# Tuning a nanobody against a DUF7344 protein

The target is a DUF7344 domain-containing protein from Halobacteriales, possibly a single domain of it.

Target sequence: MVDRLFEAMSNTQRRRVLVALLERDSREDVPIPEAVHTGEKTLTGLRREMHHSHLPKLEAMGYVRWDQDSQTVTRGPQFEEIAPLLQLLLTNEDALPDEFP

Starting nanobody: QVQLVESGGGLVQPGGSLRLSCAASGSPVSKLNMGWYRQAPGEQRESVASMLSARYTHYADSVKGRFTISRDNAKNTVALQMNSLKPEDTAVYYCHARKDRYGGDQDYWGQGTQVTVSS

Modelled complex:
């Protein structure tokens, strides 16, 4: 479990997806990549990265449910496994690097 | 045990403003995912705004640019500033807090405060 938590957390784009899910109601669909696009990458490039790497990995860990037809994610069946870690970090953000998530 | 008490609701004309306040006890608001929900008659309760920290806030699309969530850690309160109010904003507004933790998540709800926007 712990290794899986930190594997999920080891990439900026995966962290942004997980944070977007945490800060929203649990029933809410999150459009990806739009909801996490910061402008550092093109929207097309970010979408490709999400589809090829990050969303499949998060889905395999059970942290997201990915609807490829609607281009959205929702909380996965194992989201409760990572949610307390995320909340701990976000409620103590003054102890984190400014680049976090 | 977290307890939440809302205040500041009332009757206001379209285009007006109101400020809701939520007083929390039992936990610092800085350690909770604080938020506001609303429910109009015959509708489901919907999320309006949430705050995990000053950097991590979220708003419903219908209120973006009009509503602002804020907190005062010293008073242990969370506020919702509501500007440019519309009749569709009429609802009971609820303060909400969530604590995610291993061994048991908790949701806490206030009793609600009525906001009515009517000419």
């Amino acid at each position: 479990m712990v290794d899986r938590l930190f594997e999920a957390m080891s990439n900026t784009q995966r962290r942004r997806v997980l944070v977007a899910l945490l800060e929203r109601d649990s029933r809410e669909d999150v459009p990806i990549p739009e909801a996490v696009h910061t402008g550092e990458k093109t929207l097309t490039g970010l979408r490709r990265e999400m589809h090829h790497s990050h969303l499949p990995k998060l889905e395999a860990m059970g942290y997201v449910r990915w609807d490829q037809d609607s281009q959205t994610v929702t909380r996965g069946p194992q989201f409760e496994e990572i949610a307390p870690l995320l909340q701990l970090l976000l409620t103590n953000e003054d102890a984190l690097p400014d680049e976090f998530p | 045990q977290v307890q939440l008490v809302e205040s500041g609701g009332g009757l206001v004309q379209p285009g007006g403003s109101l400020r809701l306040s939520c007083a929390a006890s039992g936990s610092p608001v800085s350690k909770l995912n604080m938020g506001w929900y609303r429910q109009a008659p015959g509708e489901q309760r919907e999320s309006v705004a949430s705050m995990l920290s000053a950097r991590y806030t979220h708003y419903a699309d219908s209120v973006k640019g009009r509503f602002t969530i804020s907190r005062d850690n010293a008073k242990n309160t969370v506020a919702l500033q509501m500007n440019s109010l519309k009749p569709e904003d009429t609802a009971v507004y609820y303060c909400h807090a969530r604590k995610d933790r291993y061994g048991g998540d908790q949701d806490y709800w206030g009793q609600g405060t009525q906001v009515t926007v009517s000419s």

The starting design rests its CDR2 loop against the target's Val19, Leu22, Leu90 and Glu93, while CDR3 lies along the target helix bearing Glu80 to Gln87. In the nanobody framework, Tyr37 and Arg45 hydrogen-bond to the target's Asp25 and Arg27. Numbering is sequential along each chain, not by an antibody scheme.

All structures and binding outcomes here are computed, and none comes from an experiment. Each mutant is compared with the parent sequence, the best design up to that point. Residues belong to the nanobody unless assigned to the target.

## 1. Ser30 to Leu, Tyr56 to Leu

Ser30 in CDR1 grazes target Thr91. Tyr56 in CDR2 packs against the target's Val19, Leu90, Glu93 and Pro101 and hydrogen-bonds to its Phe100 backbone.

With leucine at both positions, predicted binding is greatly diminished, and no reliable pose emerges. Leucine lacks tyrosine's ring and hydroxyl, which may matter, though either substitution could be responsible.

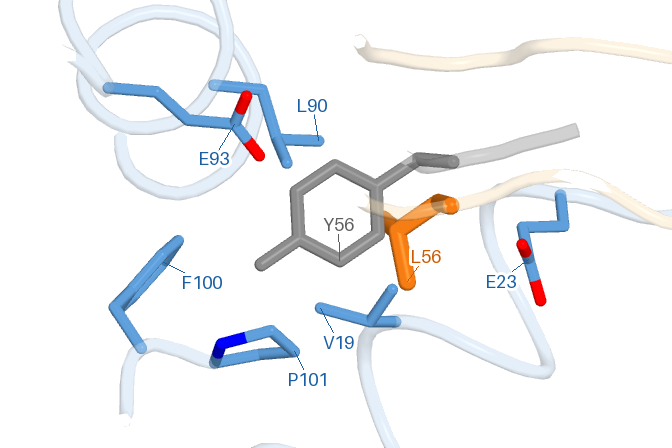
Tyr56 to Leu near target Val19, Leu90 and Phe100, with the old side chain gray, the new one orange and target residues blue. Throughout, dashed lines are the polar contacts of just the one model drawn; the text follows the consensus of the predictions, so the two can differ.

## 2. Lys31 to Phe, Arg55 to Ser

Lys31 in CDR1 hydrogen-bonds to target Asn92. Arg55 in CDR2 lies against target Glu93 and bonds to the target's Phe100 backbone.

Binding-wise, the Phe31/Ser55 variant is predicted to be severely impaired. The model cannot place it with confidence, perhaps because two long, positive hydrogen-bond donors vanish from an acidic region.

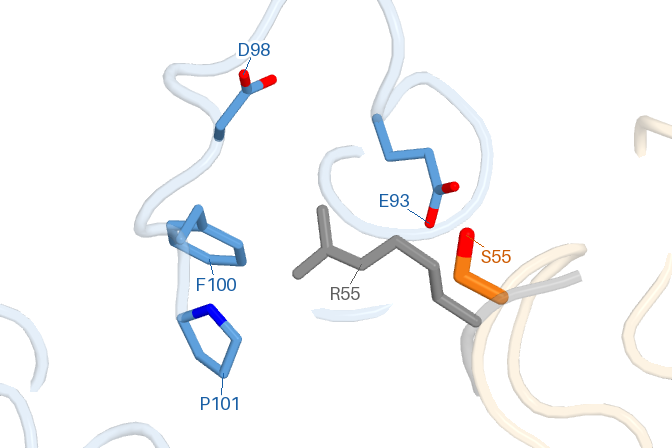
Arg55 to Ser, overlaid on the parent's pose, near target Glu93, Asp98 and Phe100.

## 3. Tyr56 to Asp, Asp105 to Tyr

Tyr56 covers the patch around target Leu90, while Asp105 in CDR3 sits near the like-charged target Glu80.

The two positions exchange residues, and the modelled grip is loosened drastically. No dependable pose remains. Any relief of repulsion at 105 may be outweighed by putting a charge against a largely nonpolar patch.

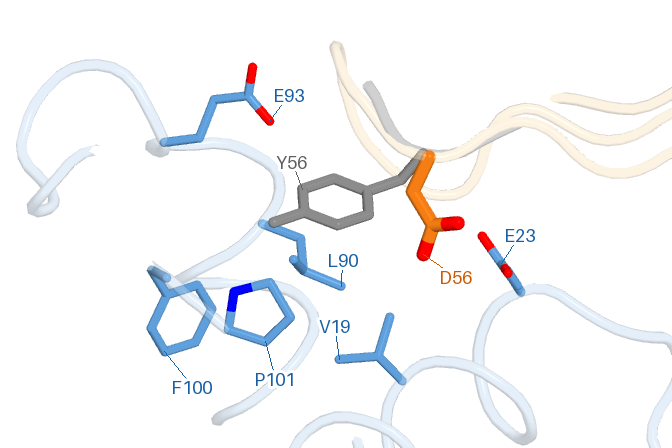
Tyr56 to Asp, overlaid on the parent's pose, near target Val19, Leu90 and Glu93.

## 4. Asn33 to Val, Asp105 to Asn

Asn33 in CDR1 only brushes the target's Leu22 and Gln87, and Asp105 faces target Glu80.

With Val33 and Asn105, binding drops, per the model. Val33 packs against target Gln87, but Leu52 loses its own contact there, and Asn105 finds no steady partner. Removing the negative charge is not enough in this pairing.

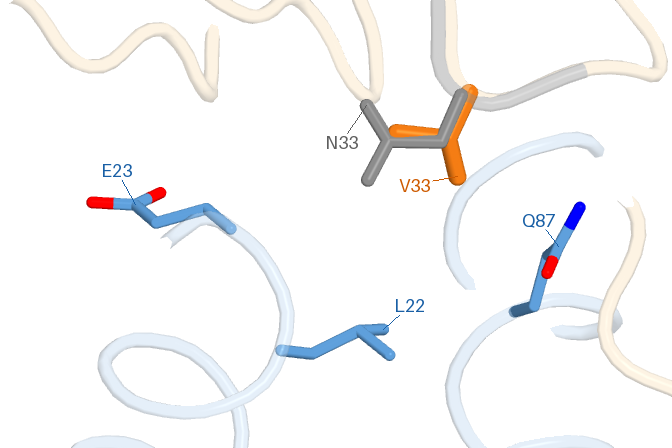
Asn33 to Val beside target Leu22, Glu23 and Gln87.

## 5. Ser53 to Leu, Tyr56 to His

Ser53 in CDR2 hydrogen-bonds to target Glu93, which Tyr56 also touches, along with the target's Val19, Leu90 and Pro101.

In the Leu53/His56 mutant, computed binding is sharply diminished and the pose is uncertain. Leucine cannot replace serine's hydrogen bond, and histidine is smaller and more polar than tyrosine; either could contribute.

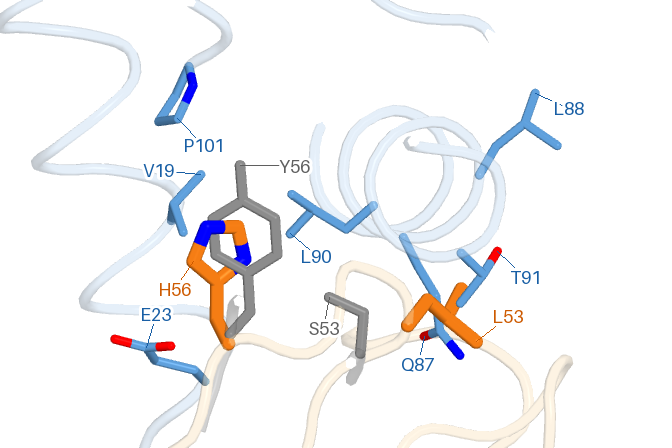
Tyr56 to His and Ser53 to Leu, overlaid on the parent's pose, near target Val19, Leu90 and Pro101.

## 6. Lys31 to Arg, Leu52 to Ala

Lys31 bonds to target Asn92, and Leu52 in CDR2 nestles against the target's Leu22, Gln87 and Leu90.

The Arg31/Ala52 variant is heavily impaired in predicted binding, with no convincing placement. Arginine preserves the charge, so the lost nonpolar bulk at 52 is the likelier cause, although it is not tested alone.

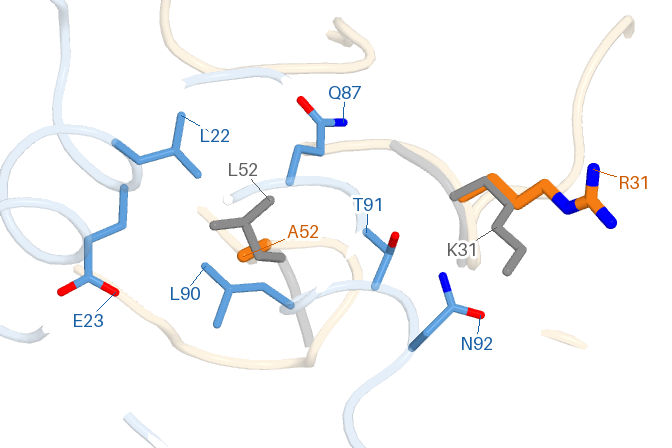
Leu52 to Ala and Lys31 to Arg, overlaid on the parent's pose, near target Leu22, Leu90 and Asn92.

## 7. Ser30 to Gln, His58 to Leu

Ser30 scarcely reaches target Thr91. His58 in CDR2 rests on the target's Glu23 and Arg24 and hydrogen-bonds to its Glu28.

Given Gln30 and Leu58, the nanobody's predicted grip is greatly loosened, and no trustworthy pose appears. Leucine may suit those charged neighbours poorly, but an effect at 30 cannot be excluded.

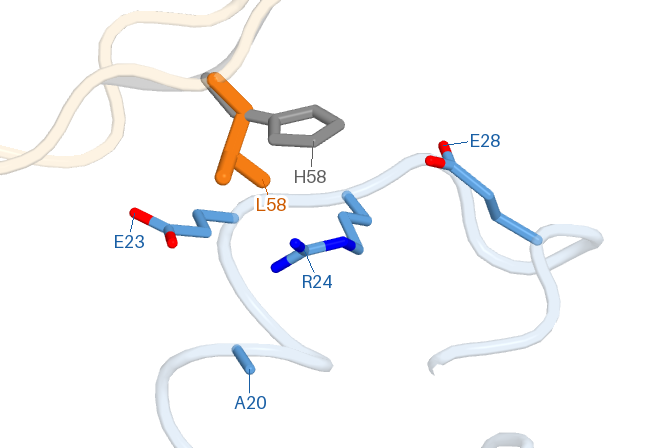
His58 to Leu, overlaid on the parent's pose, near target Glu23, Arg24 and Glu28.

## 8. Asn33 to Leu, Asp105 to Ser

Asn33 lightly touches the target's Leu22 and Gln87, while Asp105 holds its negative charge near target Glu80.

With Leu33 and Ser105, binding rises, per the model, and this mutant becomes the parent sequence. Both new residues make only faint contact. Reduced repulsion may help, but mutant 4 also removes that charge, so the particular side chains seem to matter in ways the contacts do not explain.

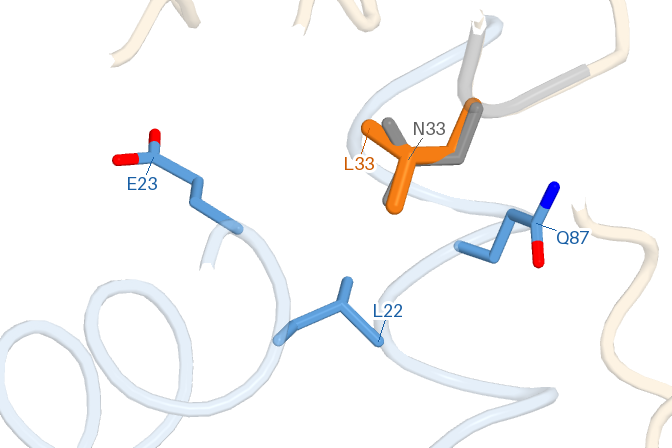
Asn33 to Leu beside target Leu22, Glu23 and Gln87.

## 9. Asp100 to Tyr

Asp100 in CDR3 packs against the target's Ala83, Pro84 and Gln87, and its backbone bonds to that glutamine.

With tyrosine here, predicted binding is enhanced, and the substitution is carried forward. Tyr100 retains those contacts, extends to the target's Leu22 and Glu80, and hydrogen-bonds to its Arg75. Ser105 now bonds to target Glu80 too. The ring probably fills space that aspartate leaves empty, while removing another negative charge from an acidic neighbourhood.

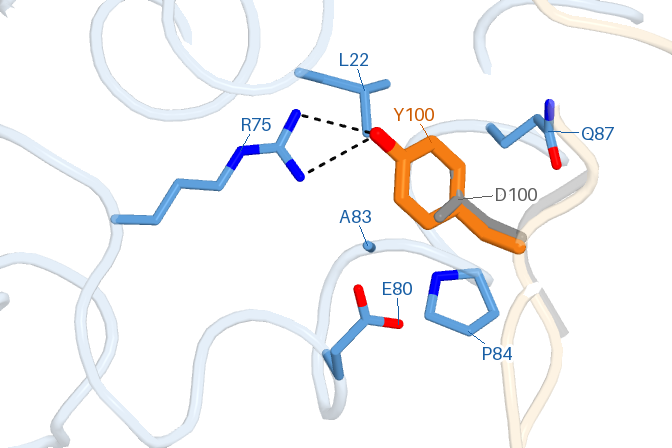
Asp100 to Tyr among target Leu22, Arg75, Glu80 and Pro84.

## 10. Leu52 to Lys, Arg55 to Ile

In this parent, Leu52 touches the target's Leu22 and Leu90. Arg55 forms a salt bridge with target Glu93 and bonds to the target's Phe100 backbone.

The Lys52/Ile55 variant is severely impaired in modelled binding and has no reliable pose. Both substitutions look mismatched: a charge meets two leucines, and a hydrocarbon meets a glutamate.

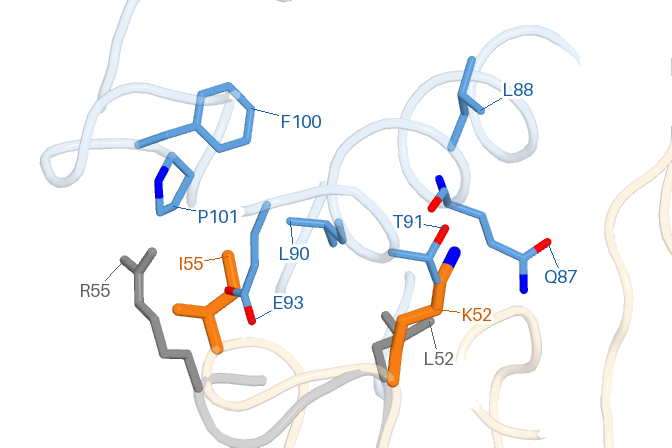
Arg55 to Ile and Leu52 to Lys, overlaid on the parent's pose, near target Leu90, Glu93 and Phe100.

## 11. Lys31 to Asn, His58 to Asn

Lys31 bonds to target Asn92, and His58 leans on target Arg24.

Both become asparagine, and the computed grip is loosened greatly. Asn58 keeps the contact with target Arg24, whereas Asn31 loses the hydrogen bond and merely skims the target's Gln87 and Thr91. This suggests that lysine's reach or charge matters.

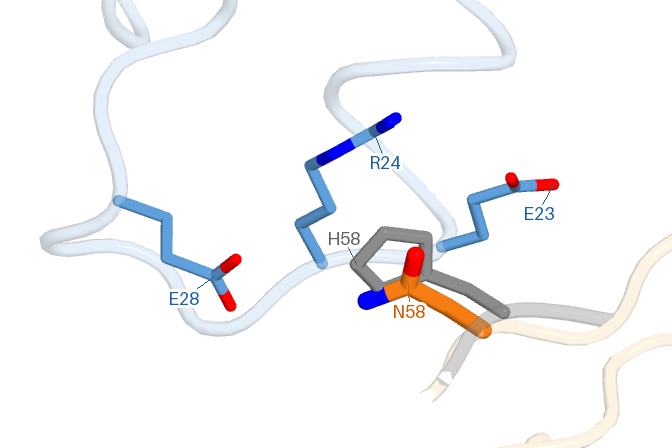
His58 to Asn near target Glu23, Arg24 and Glu28.

## 12. Leu52 to Asn, Arg55 to Val

Leu52 sits against the target's Leu22 and Leu90, and Arg55 pairs with target Glu93.

With Asn52 and Val55, binding drops steeply, per the model, which finds no secure placement. As in mutant 10, a nonpolar contact turns polar and a salt bridge becomes impossible, so the two effects remain entangled.

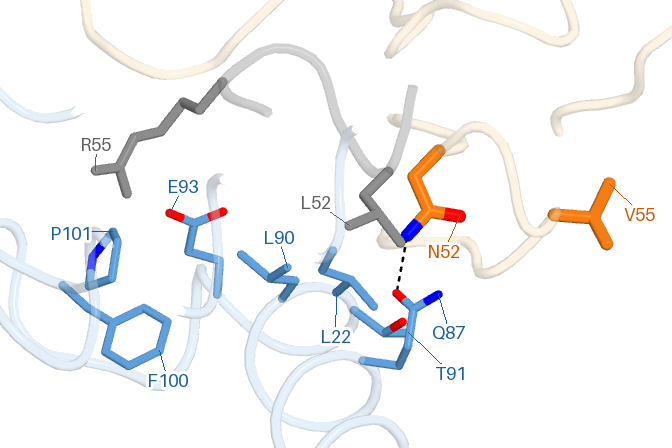
Leu52 to Asn and Arg55 to Val near target Leu22, Leu90 and Glu93.

## 13. His58 to Asn, Tyr102 to Arg

His58 rests on target Arg24. Tyr102 in CDR3 packs against the target's Glu81 and Pro84 and bonds to the backbone of that glutamate.

In the Asn58/Arg102 mutant, predicted binding is diminished. Asn58 adds a hydrogen bond to target Arg24, but Arg102 only grazes its neighbours and forms no salt bridge with the nearby glutamates. A ring against proline may be worth more here than a complementary charge.

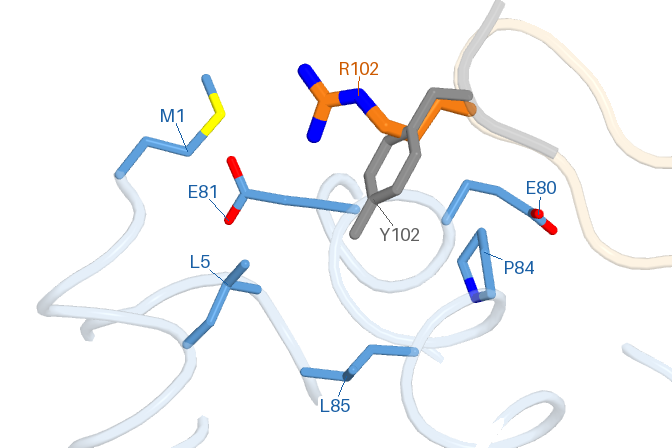
Tyr102 to Arg near target Glu80, Glu81 and Pro84.

## 14. Leu32 to Met, Arg101 to Trp

Leu32 in CDR1 brushes the target's Gln87 and Thr91, and Arg101 in CDR3 just reaches target Pro84.

Binding-wise, the Met32/Trp101 variant is predicted to be greatly impaired. The new residues make the same faint contacts, which leaves the result unexplained. Altered loop shape or the lost positive charge might contribute.

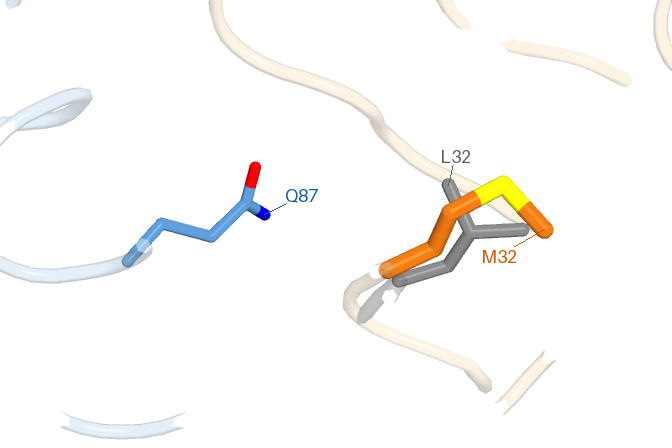
Leu32 to Met beside target Gln87.

## 15. Leu52 to Ile, Lys99 to Asn

Leu52 packs against the target's Leu22 and Leu90, while Lys99 in CDR3 hardly touches target Gln87.

With Ile52 and Asn99, the predicted grip is tightened, and both join the parent sequence. Ile52 keeps both leucine contacts and adds target Glu23. Asn99 and the Lys31 backbone bond to target Gln87, although Arg98 loses its bond there, and Leu33 settles against the target's Leu22 and Gln87. Unlike alanine, lysine or asparagine, isoleucine preserves nonpolar bulk at 52, but the gain could come from either substitution.

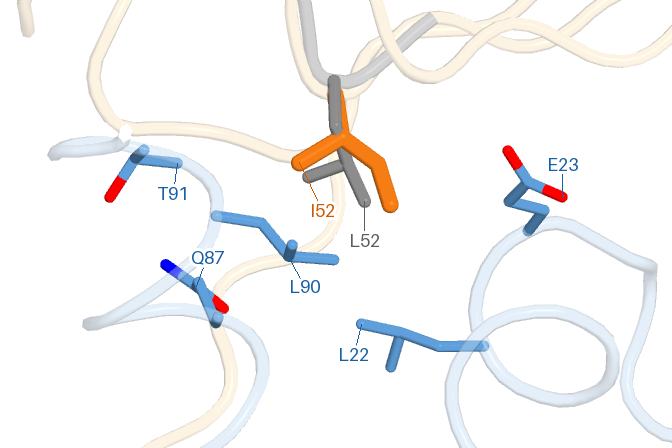
Leu52 to Ile among target Leu22, Glu23 and Leu90.

## 16. Tyr56 to Asp

Tyr56 covers the target's Val19, Leu90 and Pro101 and bonds to its Phe100 backbone.

With aspartate here, binding drops, per the model. Asp56 loses all those contacts and sits near the like-charged target Glu93, while Ile52 slips off the target's Leu22 and Glu23. This single substitution shows tyrosine is preferred, probably for both its packing and its neutrality.

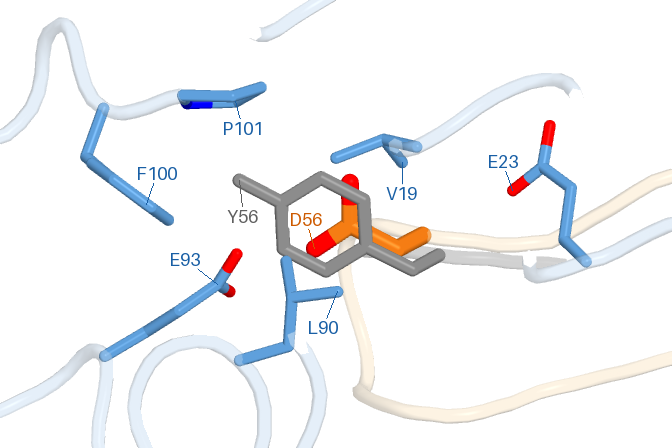
Tyr56 to Asp near target Val19, Leu90, Glu93 and Pro101.

## 17. Tyr56 to Asn, Tyr100 to Val

Tyr56 spans the patch around target Leu90, and Tyr100 stretches from target Pro84 to the target's Leu22, Glu80 and Arg75.

In the Asn56/Val100 mutant, computed binding is greatly diminished. Asn56 touches target Leu90 and bonds to target Glu93, but misses the target's Val19, Phe100 and Pro101. Val100 keeps the contacts around target Pro84 and loses the more distant ones. Both replacements appear too short.

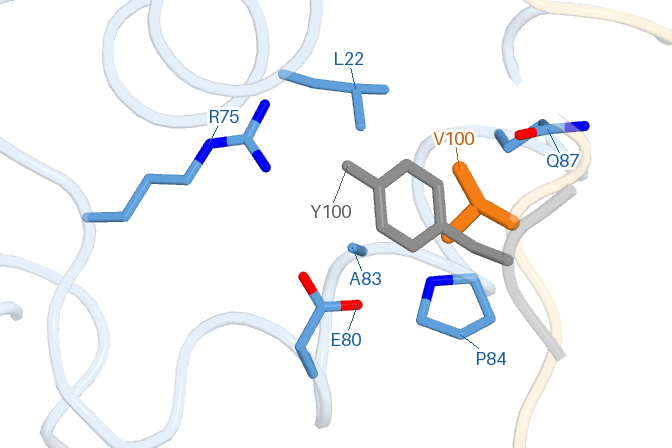
Tyr100 to Val near target Leu22, Arg75, Ala83 and Pro84.

## The resulting design

Mutant 15 is the best overall, carrying Asn33 to Leu, Leu52 to Ile, Lys99 to Asn, Asp100 to Tyr and Asp105 to Ser. It is predicted to bind far better than the starting design, with a confidently modelled interface.

Final sequence: QVQLVESGGGLVQPGGSLRLSCAASGSPVSKLLMGWYRQAPGEQRESVASMISARYTHYADSVKGRFTISRDNAKNTVALQMNSLKPEDTAVYYCHARNYRYGGSQDYWGQGTQVTVSS

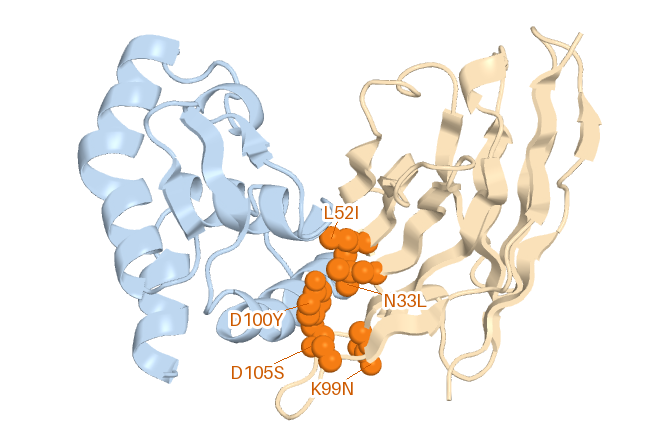
The final complex, with the target pale blue, the nanobody pale orange and the changed side chains as orange spheres.

## What this target wants

The predictions favor tyrosines at 56 and 100, the two positions tested by single substitutions. One covers the target's Val19, Leu90 and Pro101; the other reaches its Leu22, Pro84 and Arg75. Paired substitutions suggest keeping a ring at 102 and bulky aliphatic residues at 33 and 52, against target Leu22.

Around this packing, the best design uses polar partners: Lys31 for target Asn92, Ser53 and Arg55 for target Glu93, His58 for target Glu28, Asn99 for target Gln87, and Arg98 and Ser105 for target Glu80. Its framework bonds to the target's Asp25 and Arg27 persist, untested by substitution.

The predictions argue against shrinking the tyrosines, making 52 small or polar, removing Lys31 or Arg55, and placing acidic side chains near the target's Glu80 or Glu93. Even lightly touching positions such as 32 and 101 should not be assumed free to change.